Mutating a minibinder against a Spirochaeta thermophila glutaredoxin domain-containing protein

Target sequence: MAYEFTRFEGRDVPYKVTVYGLSTCGFCRRAVEFLKEHEIPFDYLEVDLLPREERLSLKASLANEFEVRVGFPFLVVEWPEGRREFRVGFIRADWEDLLL

Starting binder, 75 residues: GPYLSPAEEAMVDELAADYPGYPRADLREMFFDQKAHVLRYINARSPAEREAQLQDMELRMDADRARRLEALLRQ

A model of the two together, with the target as the first chain:
């Protein structure tokens, strides 16, 4: 399925950032503001705005890939060699350590 | 912050397992958001509204947690 991500441009970084969030989520807004503050390019998807089946399919896919219970915001970082990492929730220090 | 009953505080504690490293104030903020969504479900004014709220809760909480929170709030 193709999801409608919103692209936020930024500076050149050696990784790709995807954030899954909810439209009414304070921690999701804080995560987005963090990425914008640091000019990190990212794709953003508001999962609660998807049709129900797509929401469930997406959560199952993330949970299966990372073997974790999905919570929002959900961060995925992919490096050029193909390694993918995740973070559940927004904790500024954890995101700083990973991305900066 | 706002008062939470001991039963509600226990449900805040459960969030720590899913959101390791969150300060308790942030876990409480998250719980209040969940509580608001369950209250909208409880107070839905039409079958269509109730179904929409149920699907939203399904996204935000696992079914067991949603059921327990609903029961708590209906007391």
């Amino acid at each position: 399925m193709a999801y409608e991500f919103t692209r936020f441009e930024g500076r050149d970084v050696p990784y790709k950032v995807t954030v899954y969030g909810l439209s009414t989520c304070g921690f999701c807004r804080r995560a987005v503001e963090f990425l914008k503050e640091h000019e990190i390019p990212f794709d953003y998807l508001e999962v609660d705005l998807l049709p129900r089946e797509e929401r469930l399919s997406l959560k199952a896919s993330l949970a299966n890939e990372f073997e974790v219970r999905v919570g929002f915001p959900f961060l995925v970082v992919e490096w050029p060699e193909g390694r993918r990492e995740f973070r559940v929730g927004f904790i500024r220090a954890d995101w700083e350590d990973l991305l900066l | 912050g706002p008062y939470l009953s001991p039963a509600e505080e226990a449900m805040v504690d459960e969030l720590a397992a899913d959101y390791p490293g969150y300060p308790r104030a942030d876990l409480r903020e998250m719980f209040f958001d969940q509580k608001a969504h369950v209250l909208r479900y409880i107070n839905a004014r039409s079958p269509a509204e109730r179904e929409a709220q149920l699907q939203d809760m399904e996204l935000r909480m696992d079914a067991d947690r949603a059921r327990r929170l609903e029961a708590l709030l209906r007391q």

The site on the target includes helix residues F27, R30, V47, D48, R52, R55, L56, K59 and D94, strand residue V88, and loop residues L22, S23, T24, R69, G71, F72, G89 and I91. All structures and effects on binding come from computation and have not been tested experimentally. Each round mutates the binder and compares it with the baseline, the best design so far.

What does Y19S/L59D do in round 1? Binder loop residue Y19 rests on target G71, V88 and G89. L59, in helix 3, nestles among target L22, V47, D48, R55, K59 and F72, and its backbone hydrogen-bonds to that K59. The variant ranks far worse, with no reliable pose. Serine gives up a ring and aspartate puts charge in a partly hydrophobic pocket, so either could be responsible.

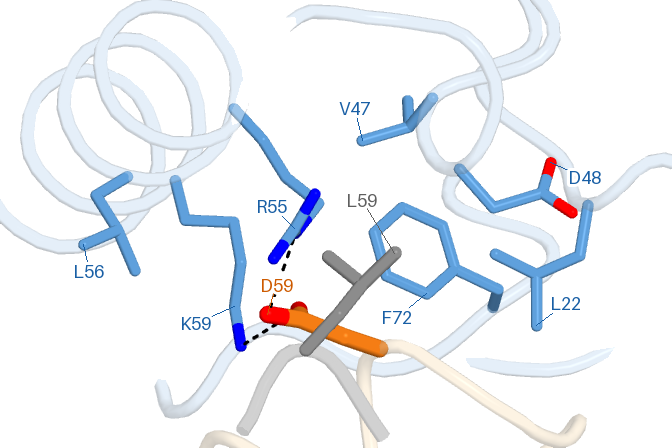
L59D amid target L22, V47, D48, R55, L56, K59 and F72, with the old side chain gray, the new one orange and target residues blue. These views use one predicted model apiece and draw its polar contacts as dashes; the text goes by what most predictions agree on, which may be fewer bonds.

How does D56T fare in round 2? D56, in binder helix 3, only grazes target R55. Predicted binding is about the same, and the baseline stays. Threonine finds no lasting partner, while small gains and losses at neighboring positions may cancel out.

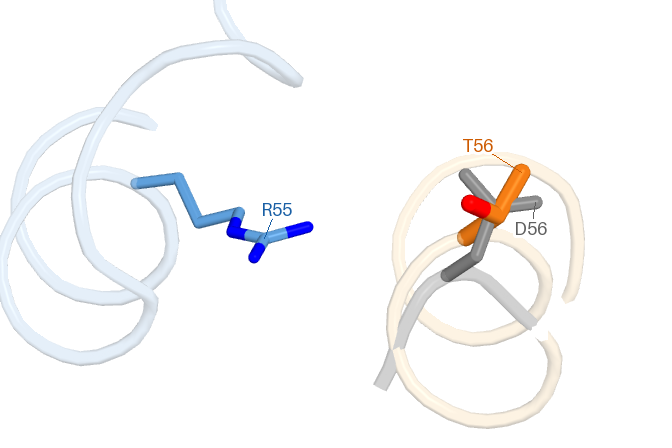
D56T beside target R55.

What follows from Y22F/L59R in round 3? Binder loop residue Y22 lies against target F27, G89, F90 and I91 and hydrogen-bonds to the F90 backbone, while L59 occupies its pocket. The pair is predicted to bind far worse, and its placement is uncertain. Arginine near target R55 and K59 is a plausible cause, though the lost tyrosine hydroxyl is not tested separately.

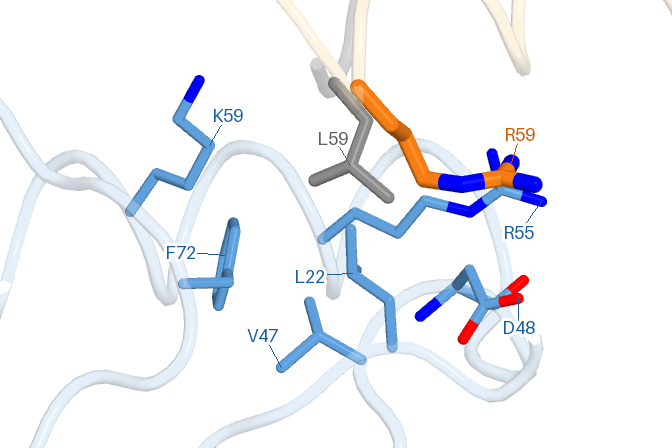
L59R laid onto the earlier design's pose, with target L22, V47, D48, R55, K59 and F72.

Round 4 tries Y19R/Q55K; what happens? Y19 covers the target's G71, V88 and G89 patch, and Q55, in helix 3, leans on target R52. The design ranks far worse and yields no trustworthy complex. Arginine may suit that uncharged patch poorly, and lysine may be repelled by target R52.

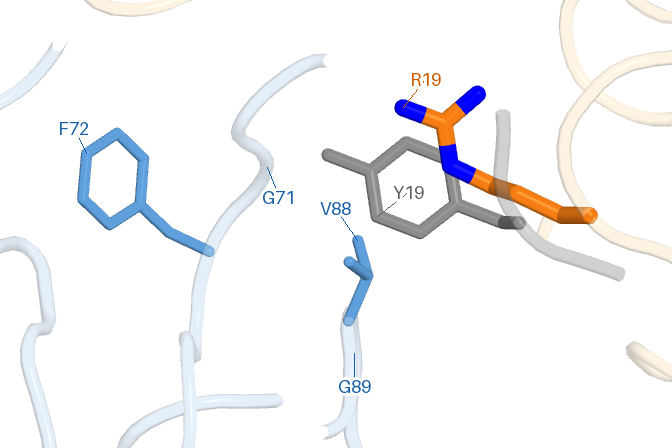
Y19R laid onto the earlier design's pose, with target G71, F72, V88 and G89.

What is the effect of G21V in round 5? This binder loop glycine just brushes target I91. The mutation is predicted to weaken binding, and no dependable pose emerges. Contacts do not explain this, but the loop may need a backbone shape that branched valine resists.

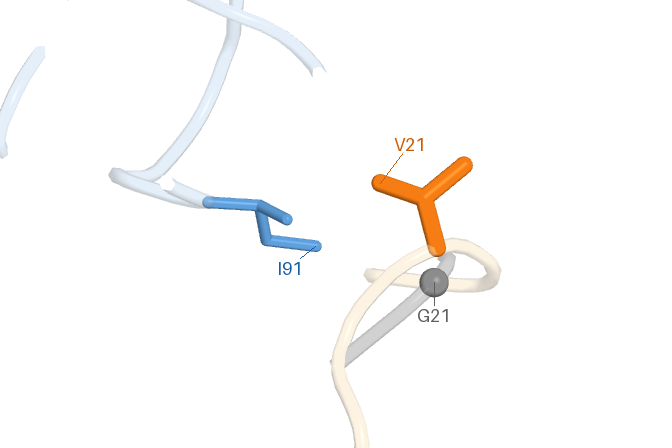
G21V near target I91.

What about L59F in round 6? The leucine sits in the pocket lined by target L22, V47 and F72. The modelled interaction gets stronger, and this becomes the baseline. F59 keeps the leucine's contacts and also reaches target L56, suggesting that a larger hydrophobic side chain fills the space better. Binder R60 gains a salt bridge to target D48 and a hydrogen bond to the target T24 backbone, while binder E58 loses hold of target R52 and L56.

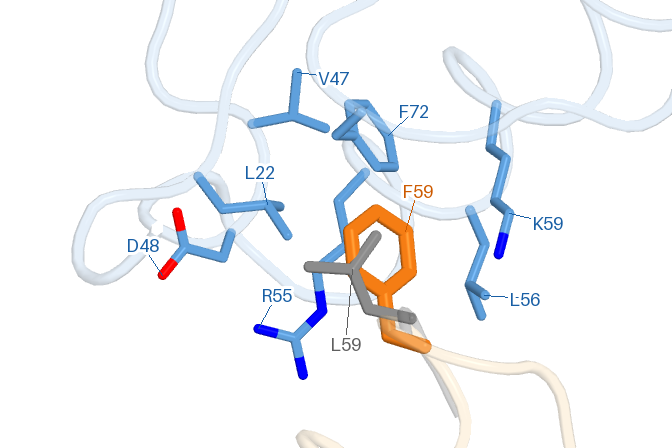
L59F among target L22, V47, D48, R55, L56, K59 and F72.

Where does Y22R/R60K lead in round 7? Y22 spans target F27 and I91, and R60, in helix 3, touches target L22, hydrogen-bonds to T24 and pairs with D48. This variant ranks far worse, without a credible pose. Lysine keeps the charge but probably cannot copy arginine's spread of hydrogen bonds, and the new charge at binder position 22 may also contribute.

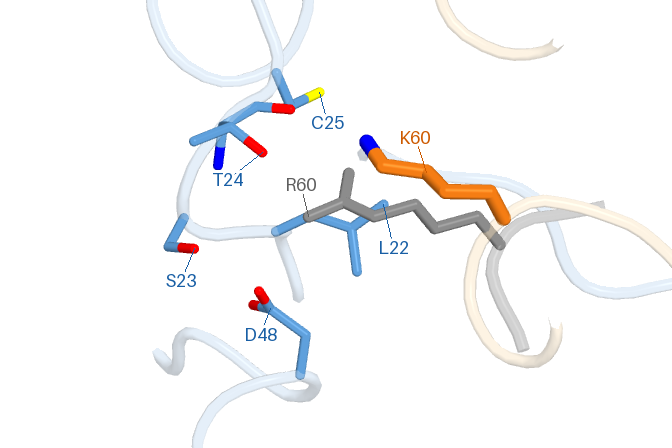
R60K laid onto the earlier design's pose, with target L22, S23, T24, C25 and D48.

How does R60H/M61I compare in round 8? R60 links target T24 and D48, whereas its helix neighbor M61 scarcely meets target R69. Predicted binding is far worse, and the binder's position is unresolved. Histidine, shorter and mostly neutral, seems unlikely to maintain that link, although isoleucine could share the blame.

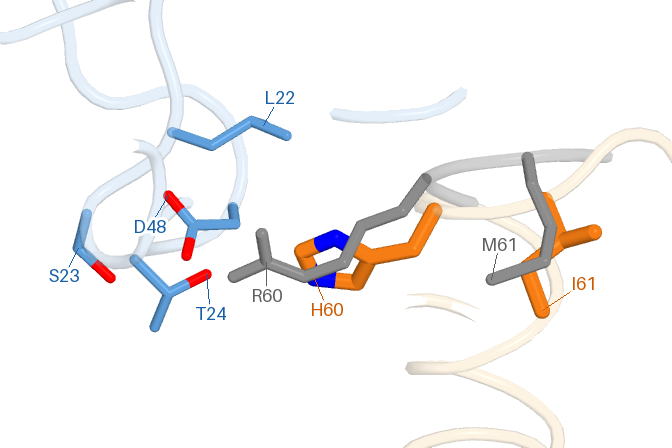
R60H/M61I with target L22, S23, T24 and D48.

What comes of D18E/Y22L in round 9? D18, in binder helix 1, lies against target R69 and forms a salt bridge with it, and Y22 covers the surface from target F27 to I91. The modelled interaction gets weaker. E18 keeps the bridge but not the close packing, and the leucine touches only target I91. Binder Y19 also loses its contact with target G71 and a hydrogen bond to the F72 backbone, so either mutation may have shifted the loop.

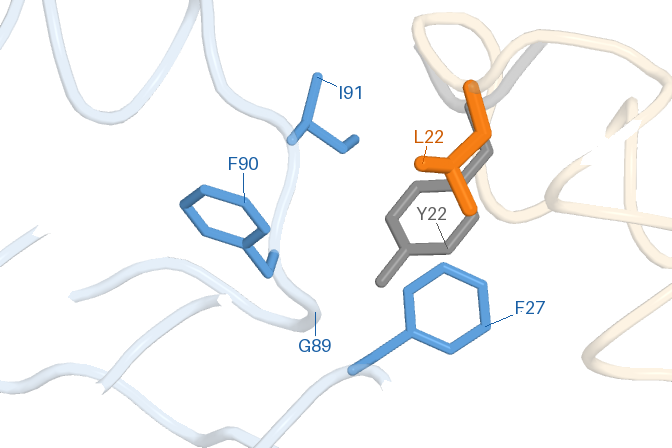
Y22L with target F27, G89, F90 and I91.

What does round 10's E29R bring? E29, in binder helix 2, rests on target F27 and forms a salt bridge with R30. The mutant is predicted to bind far worse and has no convincing pose. Reversing the charge probably turns attraction to target R30 into repulsion.

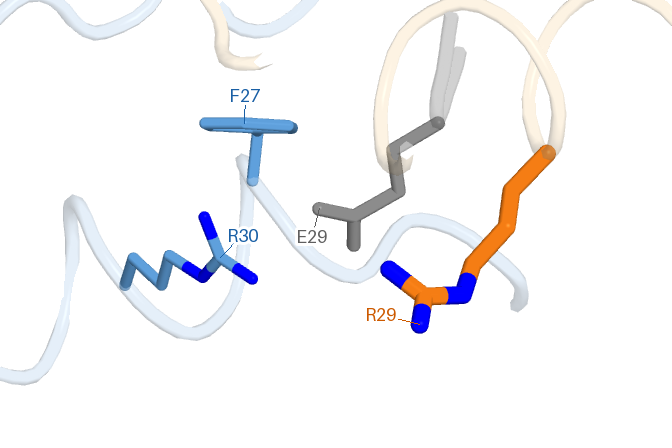
E29R beside target F27 and R30.

How does D18E/P20L do in round 11? D18 pairs with target R69, and binder loop residue P20 lightly touches target I91. The combination ranks far worse, with no settled pose. D18E has now appeared in two poorer variants, hinting that side-chain length matters, but losing proline could also loosen the loop.

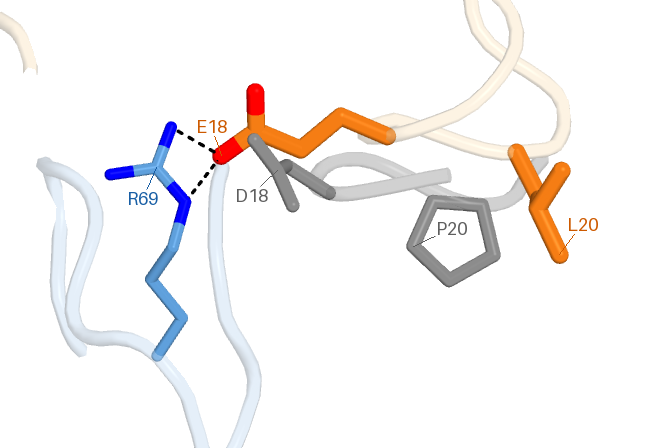
D18E/P20L with target R69.

What does E29D change in round 12? The glutamate contacts target F27 and R30. Predicted binding is far worse. D29 still touches target F27 but loses the salt bridge, probably because it is too short. Binder D26 pairs with target R30 instead, apparently without compensating, and Y19 loses its hydrogen bond to target F72.

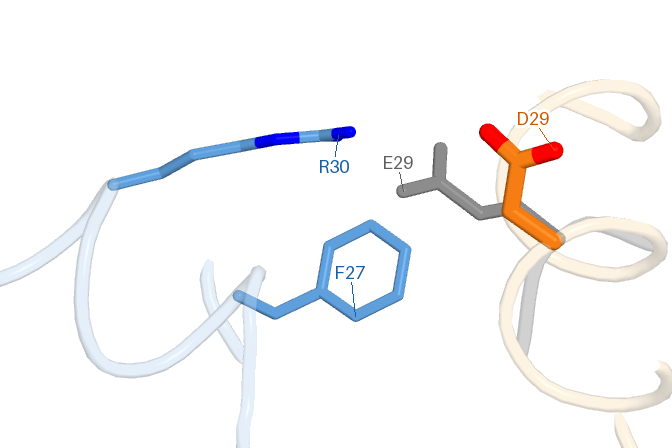
E29D beside target F27 and R30.

What happens with D33N/R60K in round 13? D33, in binder helix 2, makes only glancing contact with target T24, while R60 engages both T24 and D48. The result ranks far worse, and no pose is reliable. Every replacement of R60 has accompanied a large drop, which implicates the arginine, though it is never changed alone.

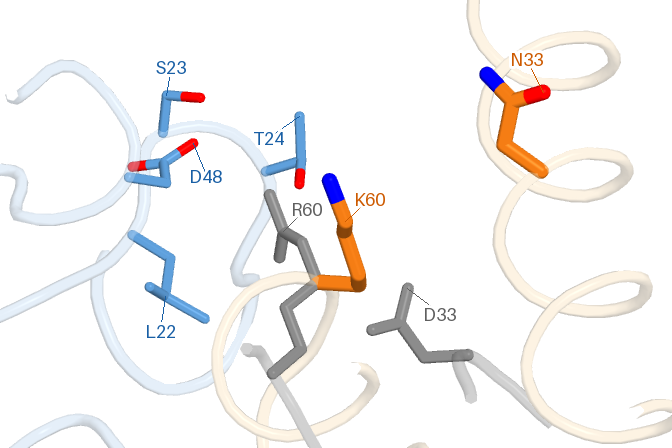
D33N/R60K with target L22, S23, T24 and D48.

How does D26Q perform in round 14? D26, in binder helix 2, sits against target F27. The modelled interaction gets much weaker. Q26 keeps that contact and adds a hydrogen bond to the target F90 backbone, but binder Y22 leaves target F27, and Y19 loses target G89 and its bond to F72. The new bond seems to come at the loop's expense, and removing negative charge near target R30 may also hurt.

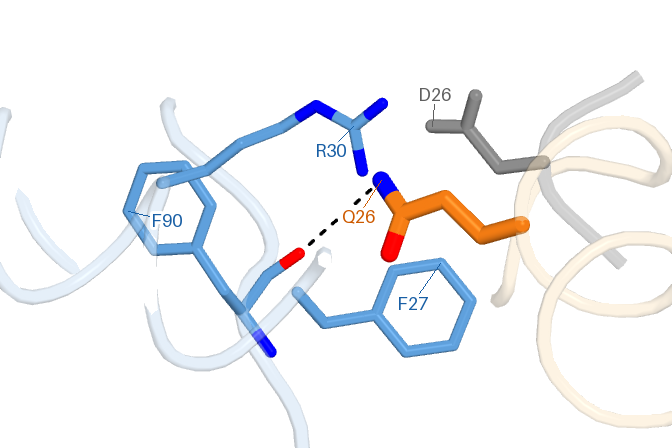
D26Q with target F27, R30 and F90.

What results from Y22A/Q53M in round 15? Y22 contacts target F27, G89, F90 and I91, while Q53, in helix 3, has no regular target partner. The pair is predicted to bind better and is carried forward. A22 touches only target I91, and M53 stays off the target. Binder Y19 now reaches target F27 as E29 leaves it, and D26 forms a salt bridge with target R30. Alanine may let its neighbors settle in, or methionine may stabilize the helix; their effects cannot be separated.

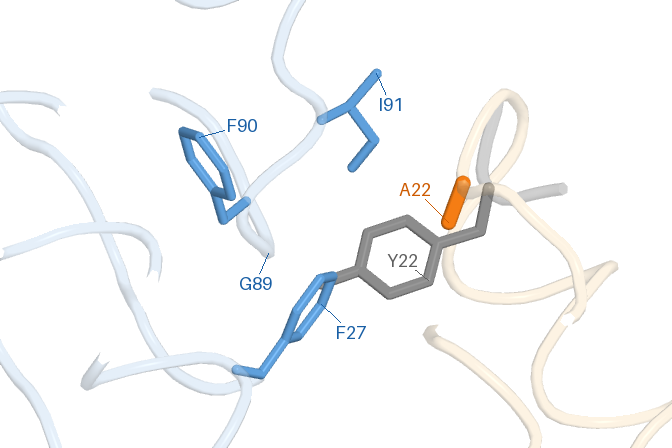
Y22A with target F27, G89, F90 and I91.

And P20R/Q55S in round 16? P20 skims target I91, and Q55 lies against target R52. This design ranks better and becomes the baseline. S55 hydrogen-bonds to target R55, and R20 hovers by target I91 and D94. Binder E29 returns to target F27, while the new Y19 and D26 contacts from round 15 disappear. The serine's bond or a loose attraction between R20 and target D94 could explain the gain.

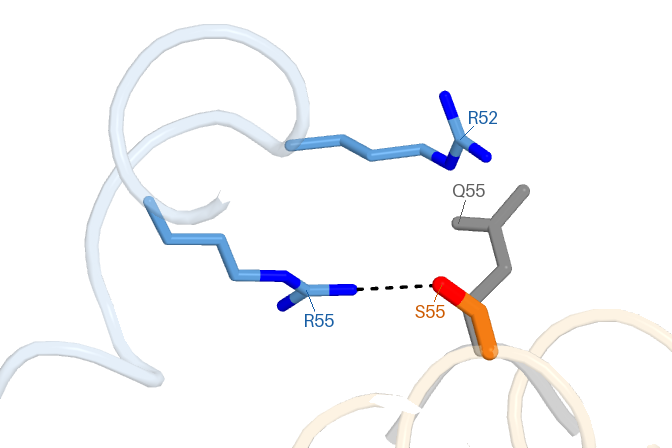
Q55S with target R52 and R55.

What does P23S/H37G do in round 17? Neither the binder's loop proline nor its helix 2 histidine has a lasting target contact. The variant is predicted to bind far worse. The replacements make no such contact either, so the interface offers no explanation. Both add flexibility and may destabilize the binder's fold.

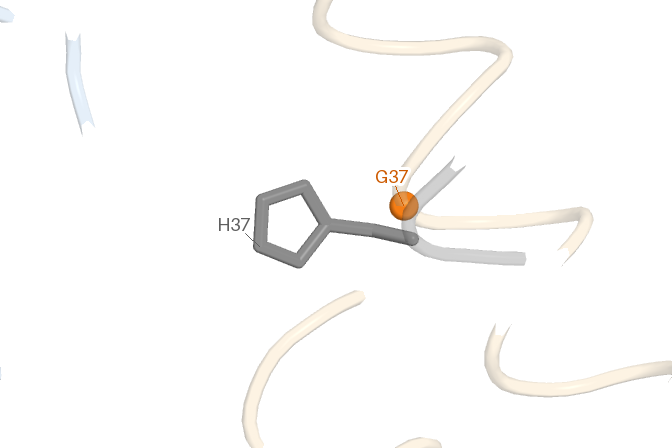
H37G, with no target residue close enough to be drawn.

The best design comes from round 16 and carries P20R/Y22A/Q53M/Q55S/L59F. It ranks far better than the start, with a confidently modelled interface.

Final binder: GPYLSPAEEAMVDELAADYRGAPRADLREMFFDQKAHVLRYINARSPAEREAMLSDMEFRMDADRARRLEALLRQ

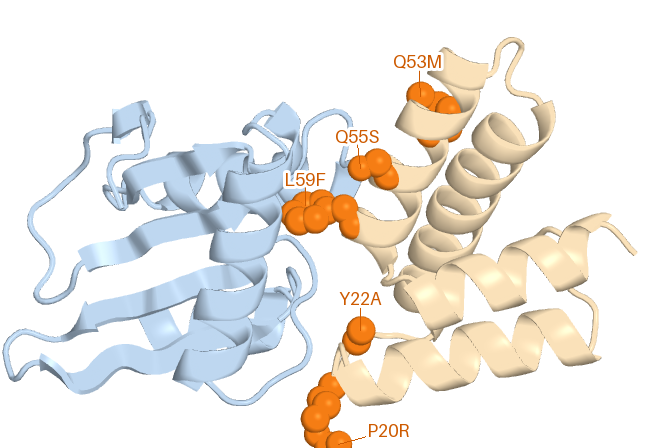
The whole final complex, with the target pale blue, the binder pale orange and side chains that differ from the start as orange spheres.

For this target, the predictions favor a large hydrophobic side chain at binder position 59, filling the pocket by target L22, V47 and F72; phenylalanine there is the only gain traced to a single mutation. They also favor a long acid at binder position 29 for target R30, and D26 and M30 remain against target F27. With less certainty, because these were changed in pairs, they favor binder Y19 over target G71, V88 and G89, R60 facing target D48, and D18 facing target R69, which also pairs with binder D62. Small side chains work at binder positions 22 and 55 in the combinations tried.

The predictions argue against charge at binder position 59, a shortened or reversed charge at 29, glutamine at 26 and valine at 21. They also advise caution about loosening the binder's loop and helices, even away from the interface.